Substitutions in a nanobody against a nuclear transport factor 2 family protein

The target, a nuclear transport factor 2 family protein from leotiomyceta: MSSSDGLVPVIIYLVGQSRVNDVVLADENTESFEHLAASFYSTLRPKIPEFFLEQGERTITQMWVEWDRGSADLLPQETEIVEGNFRAVLRILALRRGVDMIRVWLNEIE

The starting nanobody: QVQLQESGGGLVQPGGSLRLSCAASGFTLSDYNLYWVRQAPEKGLEWVSTIFKRTGKIYYKDSVKGRFTVSRDNAKNTLYLQMNSLKPEDAAQYYCAAQKYTSSLELDYRGQGTQVTVSS

Co-folded model of the target and the binder:
Amino acid sequence: MSSSDGLVPVIIYLVGQSRVNDVVLADENTESFEHLAASFYSTLRPKIPEFFLEQGERTITQMWVEWDRGSADLLPQETEIVEGNFRAVLRILALRRGVDMIRVWLNEIE
Amino acid sequence: QVQLQESGGGLVQPGGSLRLSCAASGFTLSDYNLYWVRQAPEKGLEWVSTIFKRTGKIYYKDSVKGRFTVSRDNAKNTLYLQMNSLKPEDAAQYYCAAQKYTSSLELDYRGQGTQVTVSS
């Protein structure tokens, strides 16, 4: 069963010692990797303690799909989402009915 | 094993000064992002300042900028906070903290704290 509106339900989670995660509806028609990342960040931001936000602005700098693959599968365990592939990745996530997850990383503040 | 120990707190009049120390054992301070944070009674943890490990740059919360100065003595493995022109709103338990990666959204180590009281 395919997504009806180009919206793909997916679990995203922030990589780190604390587990910050949510379920999002990713828009297959989003204009860019940057817009997709910004929409994910806006969903996660309310779950980030304010203390960690006071030091500077945060952005998502990397996004990787963790494919829920079977044993011995020839597919990679994970794929980085970039400007050149994000539409294809979203379409595959939709076809796979949201069984895969997306890991996201925030910028380091320096 | 791993420990951060704050000292130097006390009672001071408004406009006074205090110098806090944070001695580290079991790890090297320069390998971590370092923080001064504070907590007043019945309030959450408030960020005061950060020194970033990679750049060595120091940042301050706006309300303390120009009054507080962070420094580090690598030979003594100790972080300092010089607090000048203290105000009643600066009264709090002060902690130093260390964090390996700012993306982790968690402080790896924090001391027991030292109390700063400002009374008129």

Residues are numbered sequentially along each chain, not by an antibody scheme. Binder Tyr35, Val37 and Trp47 lay against the target's helical patch around Phe51, Glu54 and Gln55, while CDR2 met the target's terminal Ile109 and Glu110. CDR3 hydrogen-bonded to target Arg58 and Glu108 and placed its Leu105 in a hydrophobic pocket formed by target Leu14, Ile48, Phe52 and Leu106. Nothing was measured: all structures and effects on binding were computed.

Trial 1, Arg54Leu + Lys57Leu + Leu105Arg, was strongly disfavored by the calculation. It removed binder Arg54's salt bridge to target Glu110 and put a charge where leucine had filled the pocket. No reliable pose emerged, but the cost of burying arginine was a plausible cause.

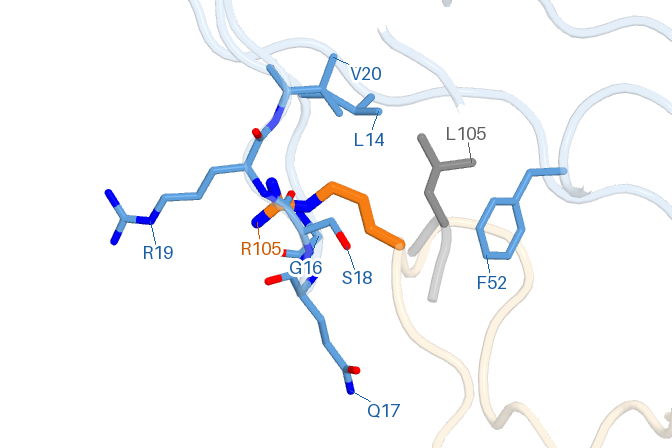
Leu105Arg, overlaid on the earlier pose near target Leu14, Val20 and Phe52, with the old side chain gray, the new orange and target residues blue. These views use one predicted model apiece and draw its polar contacts as dashes; a bond that most other predictions lack is treated as absent in the text.

Trial 2, Phe52Tyr, left predicted binding about the same and was not kept. The tyrosine still lay against target Ile109 and Glu110 and added a hydrogen bond to target Gln55. Perhaps offsetting this, binder Tyr35 lost contact with that glutamine and binder Thr55 lost its hydrogen bond to the target's terminal backbone.

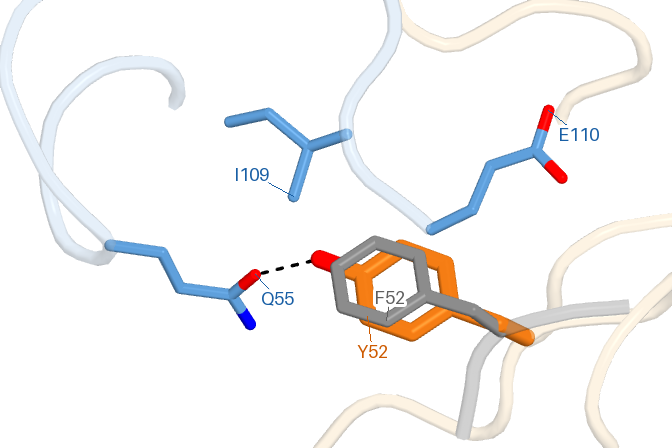
Phe52Tyr beside target Gln55, Ile109 and Glu110.

In trial 3, Leu107Gln was predicted to weaken binding. The leucine had rested on target Phe51. The variant's placement was uncertain, but a polar amide probably suited that aromatic surface less well.

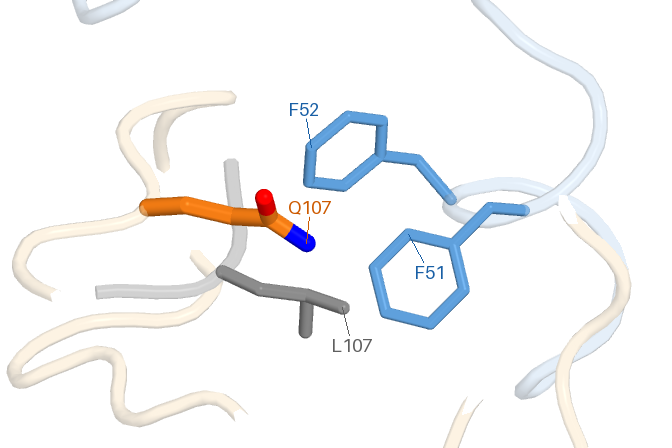
Leu107Gln beside target Phe51 and Phe52.

Trial 4 combined Tyr101Asn + Leu105Phe + Asp108Glu, which the calculation disfavored. Binder Tyr101 had only grazed the target and binder Asp108 had made no lasting contact. Suspicion therefore fell on the larger ring at pocket position 105, although there was no dependable structure to confirm it.

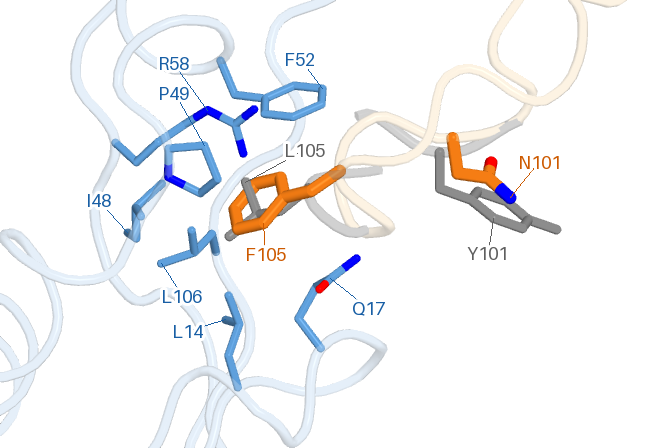
Tyr101Asn + Leu105Phe with target Leu14, Ile48, Phe52 and Arg58.

Gln99Glu + Thr102Ile + Leu105Ile, trial 5, was predicted to weaken binding greatly. Binder Thr102 had hydrogen-bonded to target Glu108 and to the backbone of target Ile109, using a hydroxyl that isoleucine lacks. That loss may have mattered, but the pose was unresolved and the three effects could not be separated.

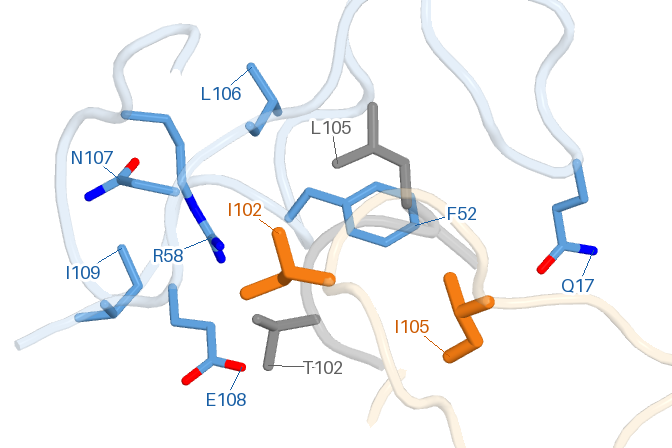
Thr102Ile + Leu105Ile with target Phe52, Arg58, Glu108 and Ile109.

Trial 6, Arg54Lys + Glu106Tyr, was favored by the calculation and replaced the start as the working design. Lysine preserved the salt bridge to target Glu110, while tyrosine covered target Gly16 as well as Gln17, plausibly because a flat ring sits well against glycine's exposed backbone. Binder Ser103 also gained a backbone hydrogen bond with target Leu106. Neither substitution could be credited alone.

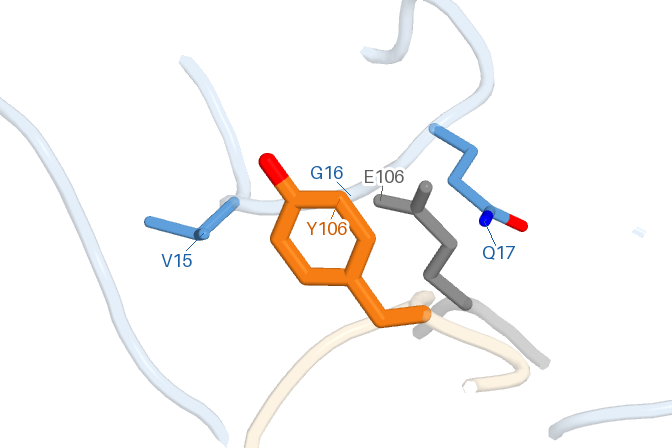
Glu106Tyr near target Val15, Gly16 and Gln17, with the old binder overlaid on the new pose.

In trial 7, Leu107Ile was predicted to strengthen binding and joined the working design. Like leucine, isoleucine made a backbone hydrogen bond to target Gln17 and touched target Phe52, but it gave up target Phe51. These contacts did not explain the gain.

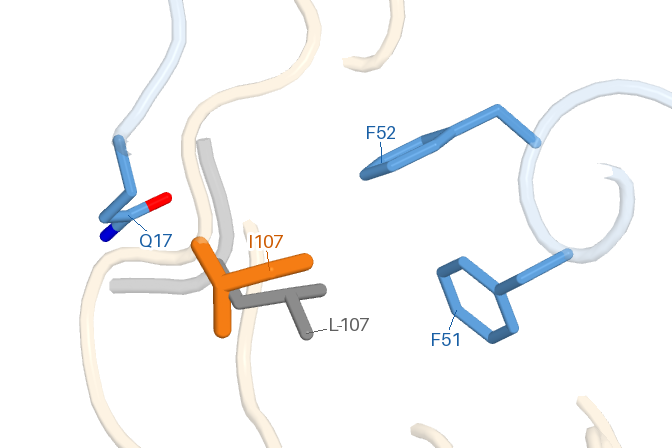
Leu107Ile beside target Gln17, Phe51 and Phe52.

Trial 8 introduced Leu105His + Tyr106Phe, and the calculation strongly disfavored it. Binder Leu105 had been nestled among target Leu14, Val20, Ile48 and Phe52. No convincing complex was found, but a polar imidazole in that pocket seemed a likelier cause than the missing tyrosine hydroxyl.

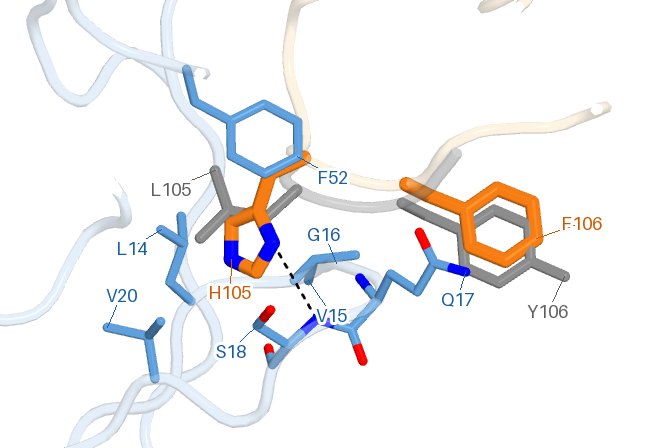
Leu105His + Tyr106Phe with target Leu14, Gly16, Gln17, Val20 and Phe52.

With Tyr106Asn + Ile107His in trial 9, predicted binding weakened sharply. The pair removed both the ring over target Gly16 and Gln17 and the aliphatic contact with target Phe52. The polar replacements, which could not be placed reliably, presumably covered these surfaces poorly.

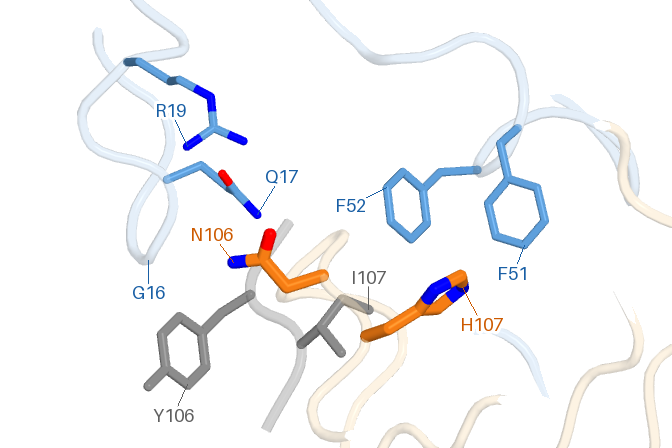
Tyr106Asn + Ile107His with target Gly16, Gln17, Phe51 and Phe52.

Trial 10, Thr50Glu + Lys57Arg + Ser103Gly, was heavily disfavored by the calculation and gave no trustworthy pose. Binder Ser103 had touched target Trp105 and hydrogen-bonded to target Glu108, and glycine removed its side chain. Binder Thr50 had brushed target Gln55, so glutamate there may also have brought a like charge near target Glu54.

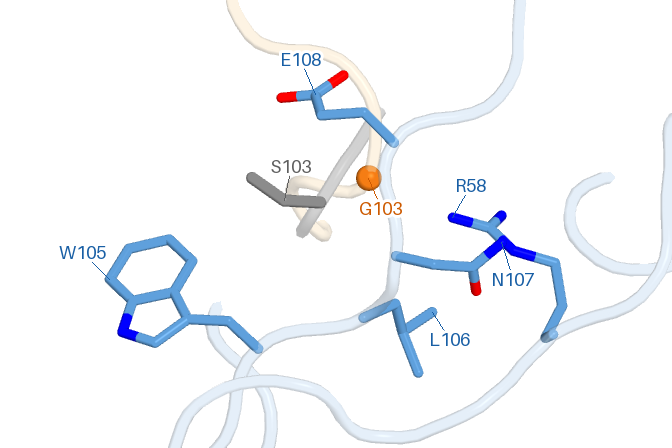
Ser103Gly, overlaid on the earlier pose near target Trp105, Leu106 and Glu108.

Thr50Tyr + Tyr106Gln + Ile107Ser, trial 11, was predicted to weaken binding greatly. The binder shifted: the new tyrosine met target Phe51, which binder Tyr35 and Val37 had released, and the glutamine touched target Val15 in place of Gly16 and Gln17. Serine hydrogen-bonded to target Gln17 but did not reach target Phe52. The new contacts apparently failed to repay the lost packing.

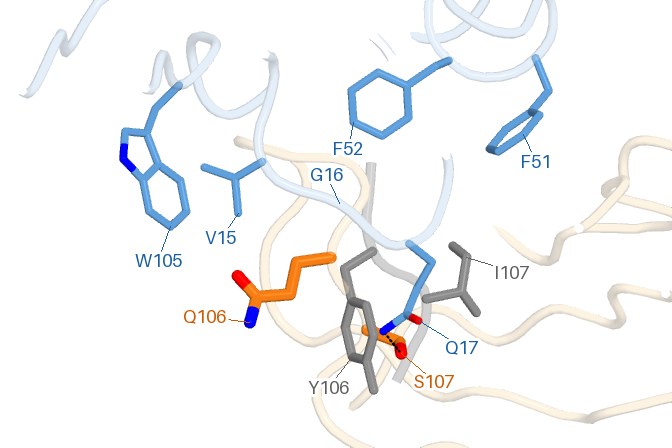
Tyr106Gln + Ile107Ser with target Val15, Gly16, Gln17 and Phe52.

Trial 12, Phe52Tyr + Ser103Gly + Tyr106Glu, made little difference to predicted binding, so the working design stood. The new tyrosine added contact with target Gln55, while glutamate kept target Gln17 but lost Gly16. Glycine hydrogen-bonded through its backbone to target Leu106 and Glu108, suggesting that the serine side chain was dispensable in this combination.

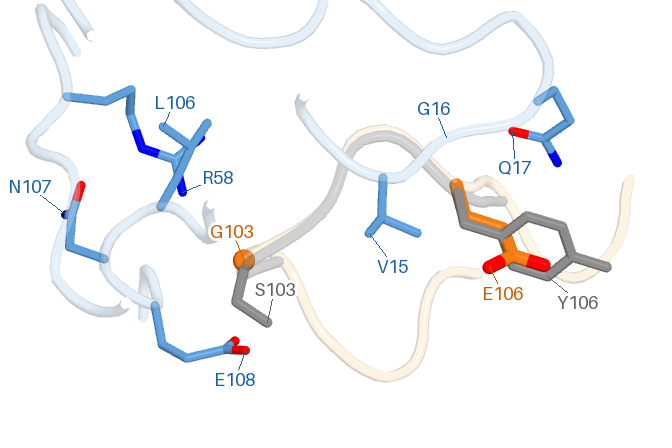
Ser103Gly + Tyr106Glu with target Gly16, Gln17, Leu106 and Glu108.

In trial 13, Phe52Met + Ser103Ala + Tyr106Arg was strongly disfavored by the calculation. It removed the rings lying on target Ile109 and Gly16, along with the hydroxyl bonded to target Glu108. Without a settled pose, the decline could not be traced to any one loss.

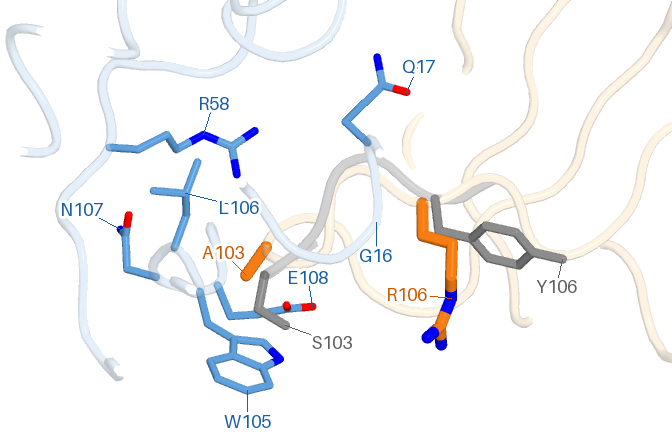
Ser103Ala + Tyr106Arg with target Gly16, Gln17, Trp105 and Glu108.

For trial 14, Tyr101Glu + Thr102Tyr + Ser104Tyr, the prediction was much weaker binding, with no clear placement. Binder Tyr101 had touched target Glu108, which could repel a glutamate. Bulky rings also replaced the hydrogen-bonding threonine and the small serine against target Val15 and Trp105, probably crowding the loop.

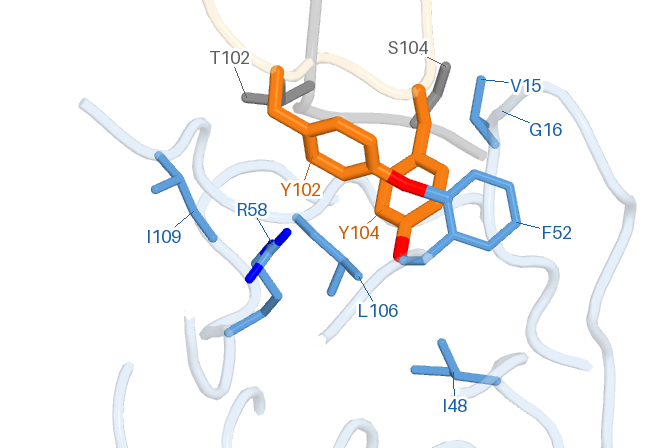
Thr102Tyr + Ser104Tyr with target Val15, Phe52, Arg58 and Ile109.

Trial 15, Tyr35Lys + Ile107Pro, was disfavored by the calculation. In a shifted pose, binder position 35 exchanged packing against target Phe51 for a salt bridge to target Glu54. Proline, which has no backbone NH, retained neither the hydrogen bond to target Gln17 nor the contact with target Phe52. The added charge pair seemingly could not compensate.

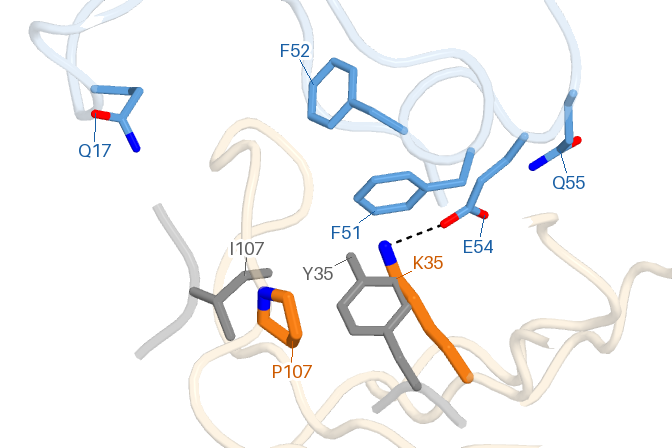
Tyr35Lys + Ile107Pro with target Gln17, Phe51, Phe52 and Glu54.

Leu105Phe alone, in trial 16, was predicted to weaken binding greatly. The ring kept leucine's pocket contacts and also reached target Leu106, yet binder Tyr35 and Val37 both lost target Phe51. Extra bulk in the pocket may have kept the neighboring surface from seating.

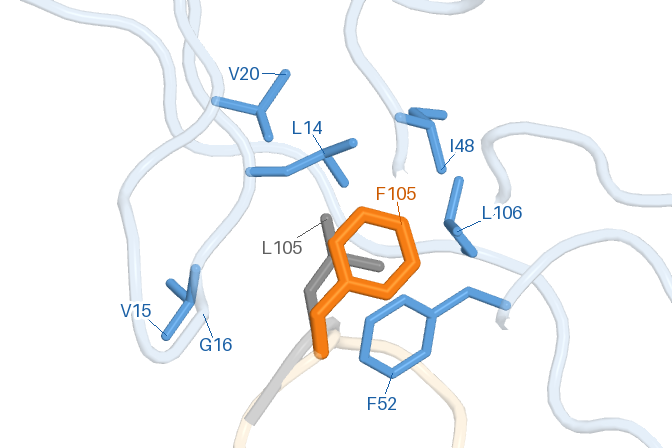
Leu105Phe among target Leu14, Val20, Ile48, Phe52 and Leu106.

Trial 17, Phe52Val + Ser104Thr + Leu105Ile, was favored by the calculation and became the working design. Valine retained target Ile109 and Glu110, threonine kept target Val15 but not Trp105, and isoleucine held target Leu14, Val20 and Phe52 while releasing Ile48. Binder Thr50 and Tyr59 gained packing against target Gln55, and the latter against target Ile109, so the benefit may have come from closer seating of CDR2. No single substitution could be credited, but Leu105Ile, also present in trial 5, was evidently acceptable in this setting.

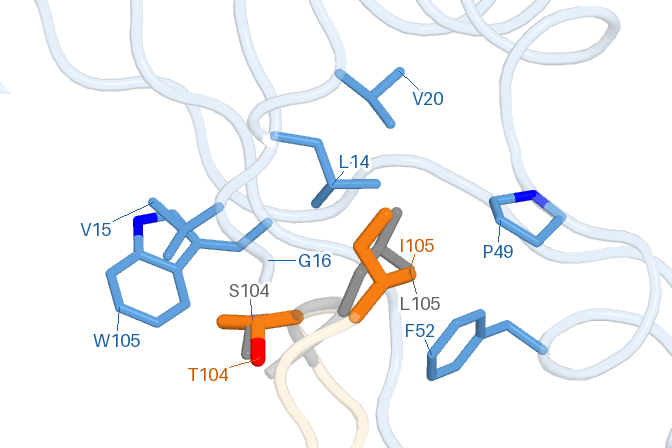
Ser104Thr + Leu105Ile with target Leu14, Val15, Val20, Phe52 and Trp105.

The best design overall carried Phe52Val + Arg54Lys + Ser104Thr + Leu105Ile + Glu106Tyr + Leu107Ile. Its interface was modelled with confidence, and the calculation strongly favored it over the start.

Its sequence: QVQLQESGGGLVQPGGSLRLSCAASGFTLSDYNLYWVRQAPEKGLEWVSTIVKKTGKIYYKDSVKGRFTVSRDNAKNTLYLQMNSLKPEDAAQYYCAAQKYTSTIYIDYRGQGTQVTVSS

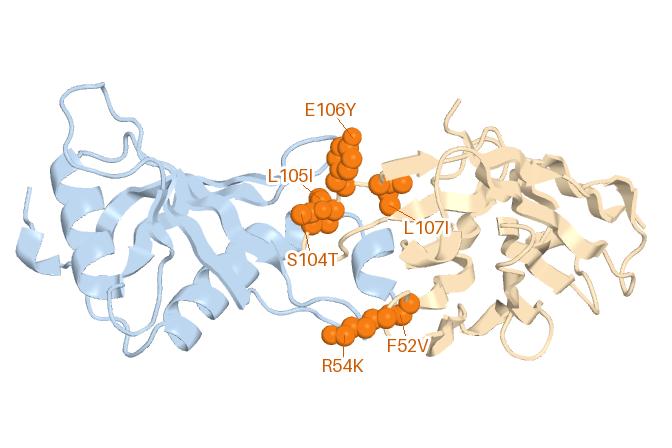
The final complex, with the target pale blue, the binder pale orange and side chains that differ from the start as orange spheres.

Against this target, the predictions favored an interface carried by binder residues 102 to 107. Threonine at 102 supplied hydrogen bonds around target Glu108, and small residues at 103 and 104 lay close to the target, with 103 pairing backbone to backbone. Position 105 called for a branched aliphatic side chain, leucine or isoleucine, in the pocket. The favored designs had tyrosine at 106 over target Gly16 and Gln17, and isoleucine did best at 107 beside target Phe52. In support, binder Tyr35, Val37 and Trp47 covered target Phe51, while binder position 52 met the target's terminus with either a ring or valine.

The calculation disfavored phenylalanine at binder position 105 and glutamine at 107 individually. It also disfavored combinations that put polar or charged residues in the pocket, replaced binder Thr102, or placed polar residues or proline at 107. Contacts gained while the binder's grip on target Phe51 through Val37 was lost did not improve predicted binding.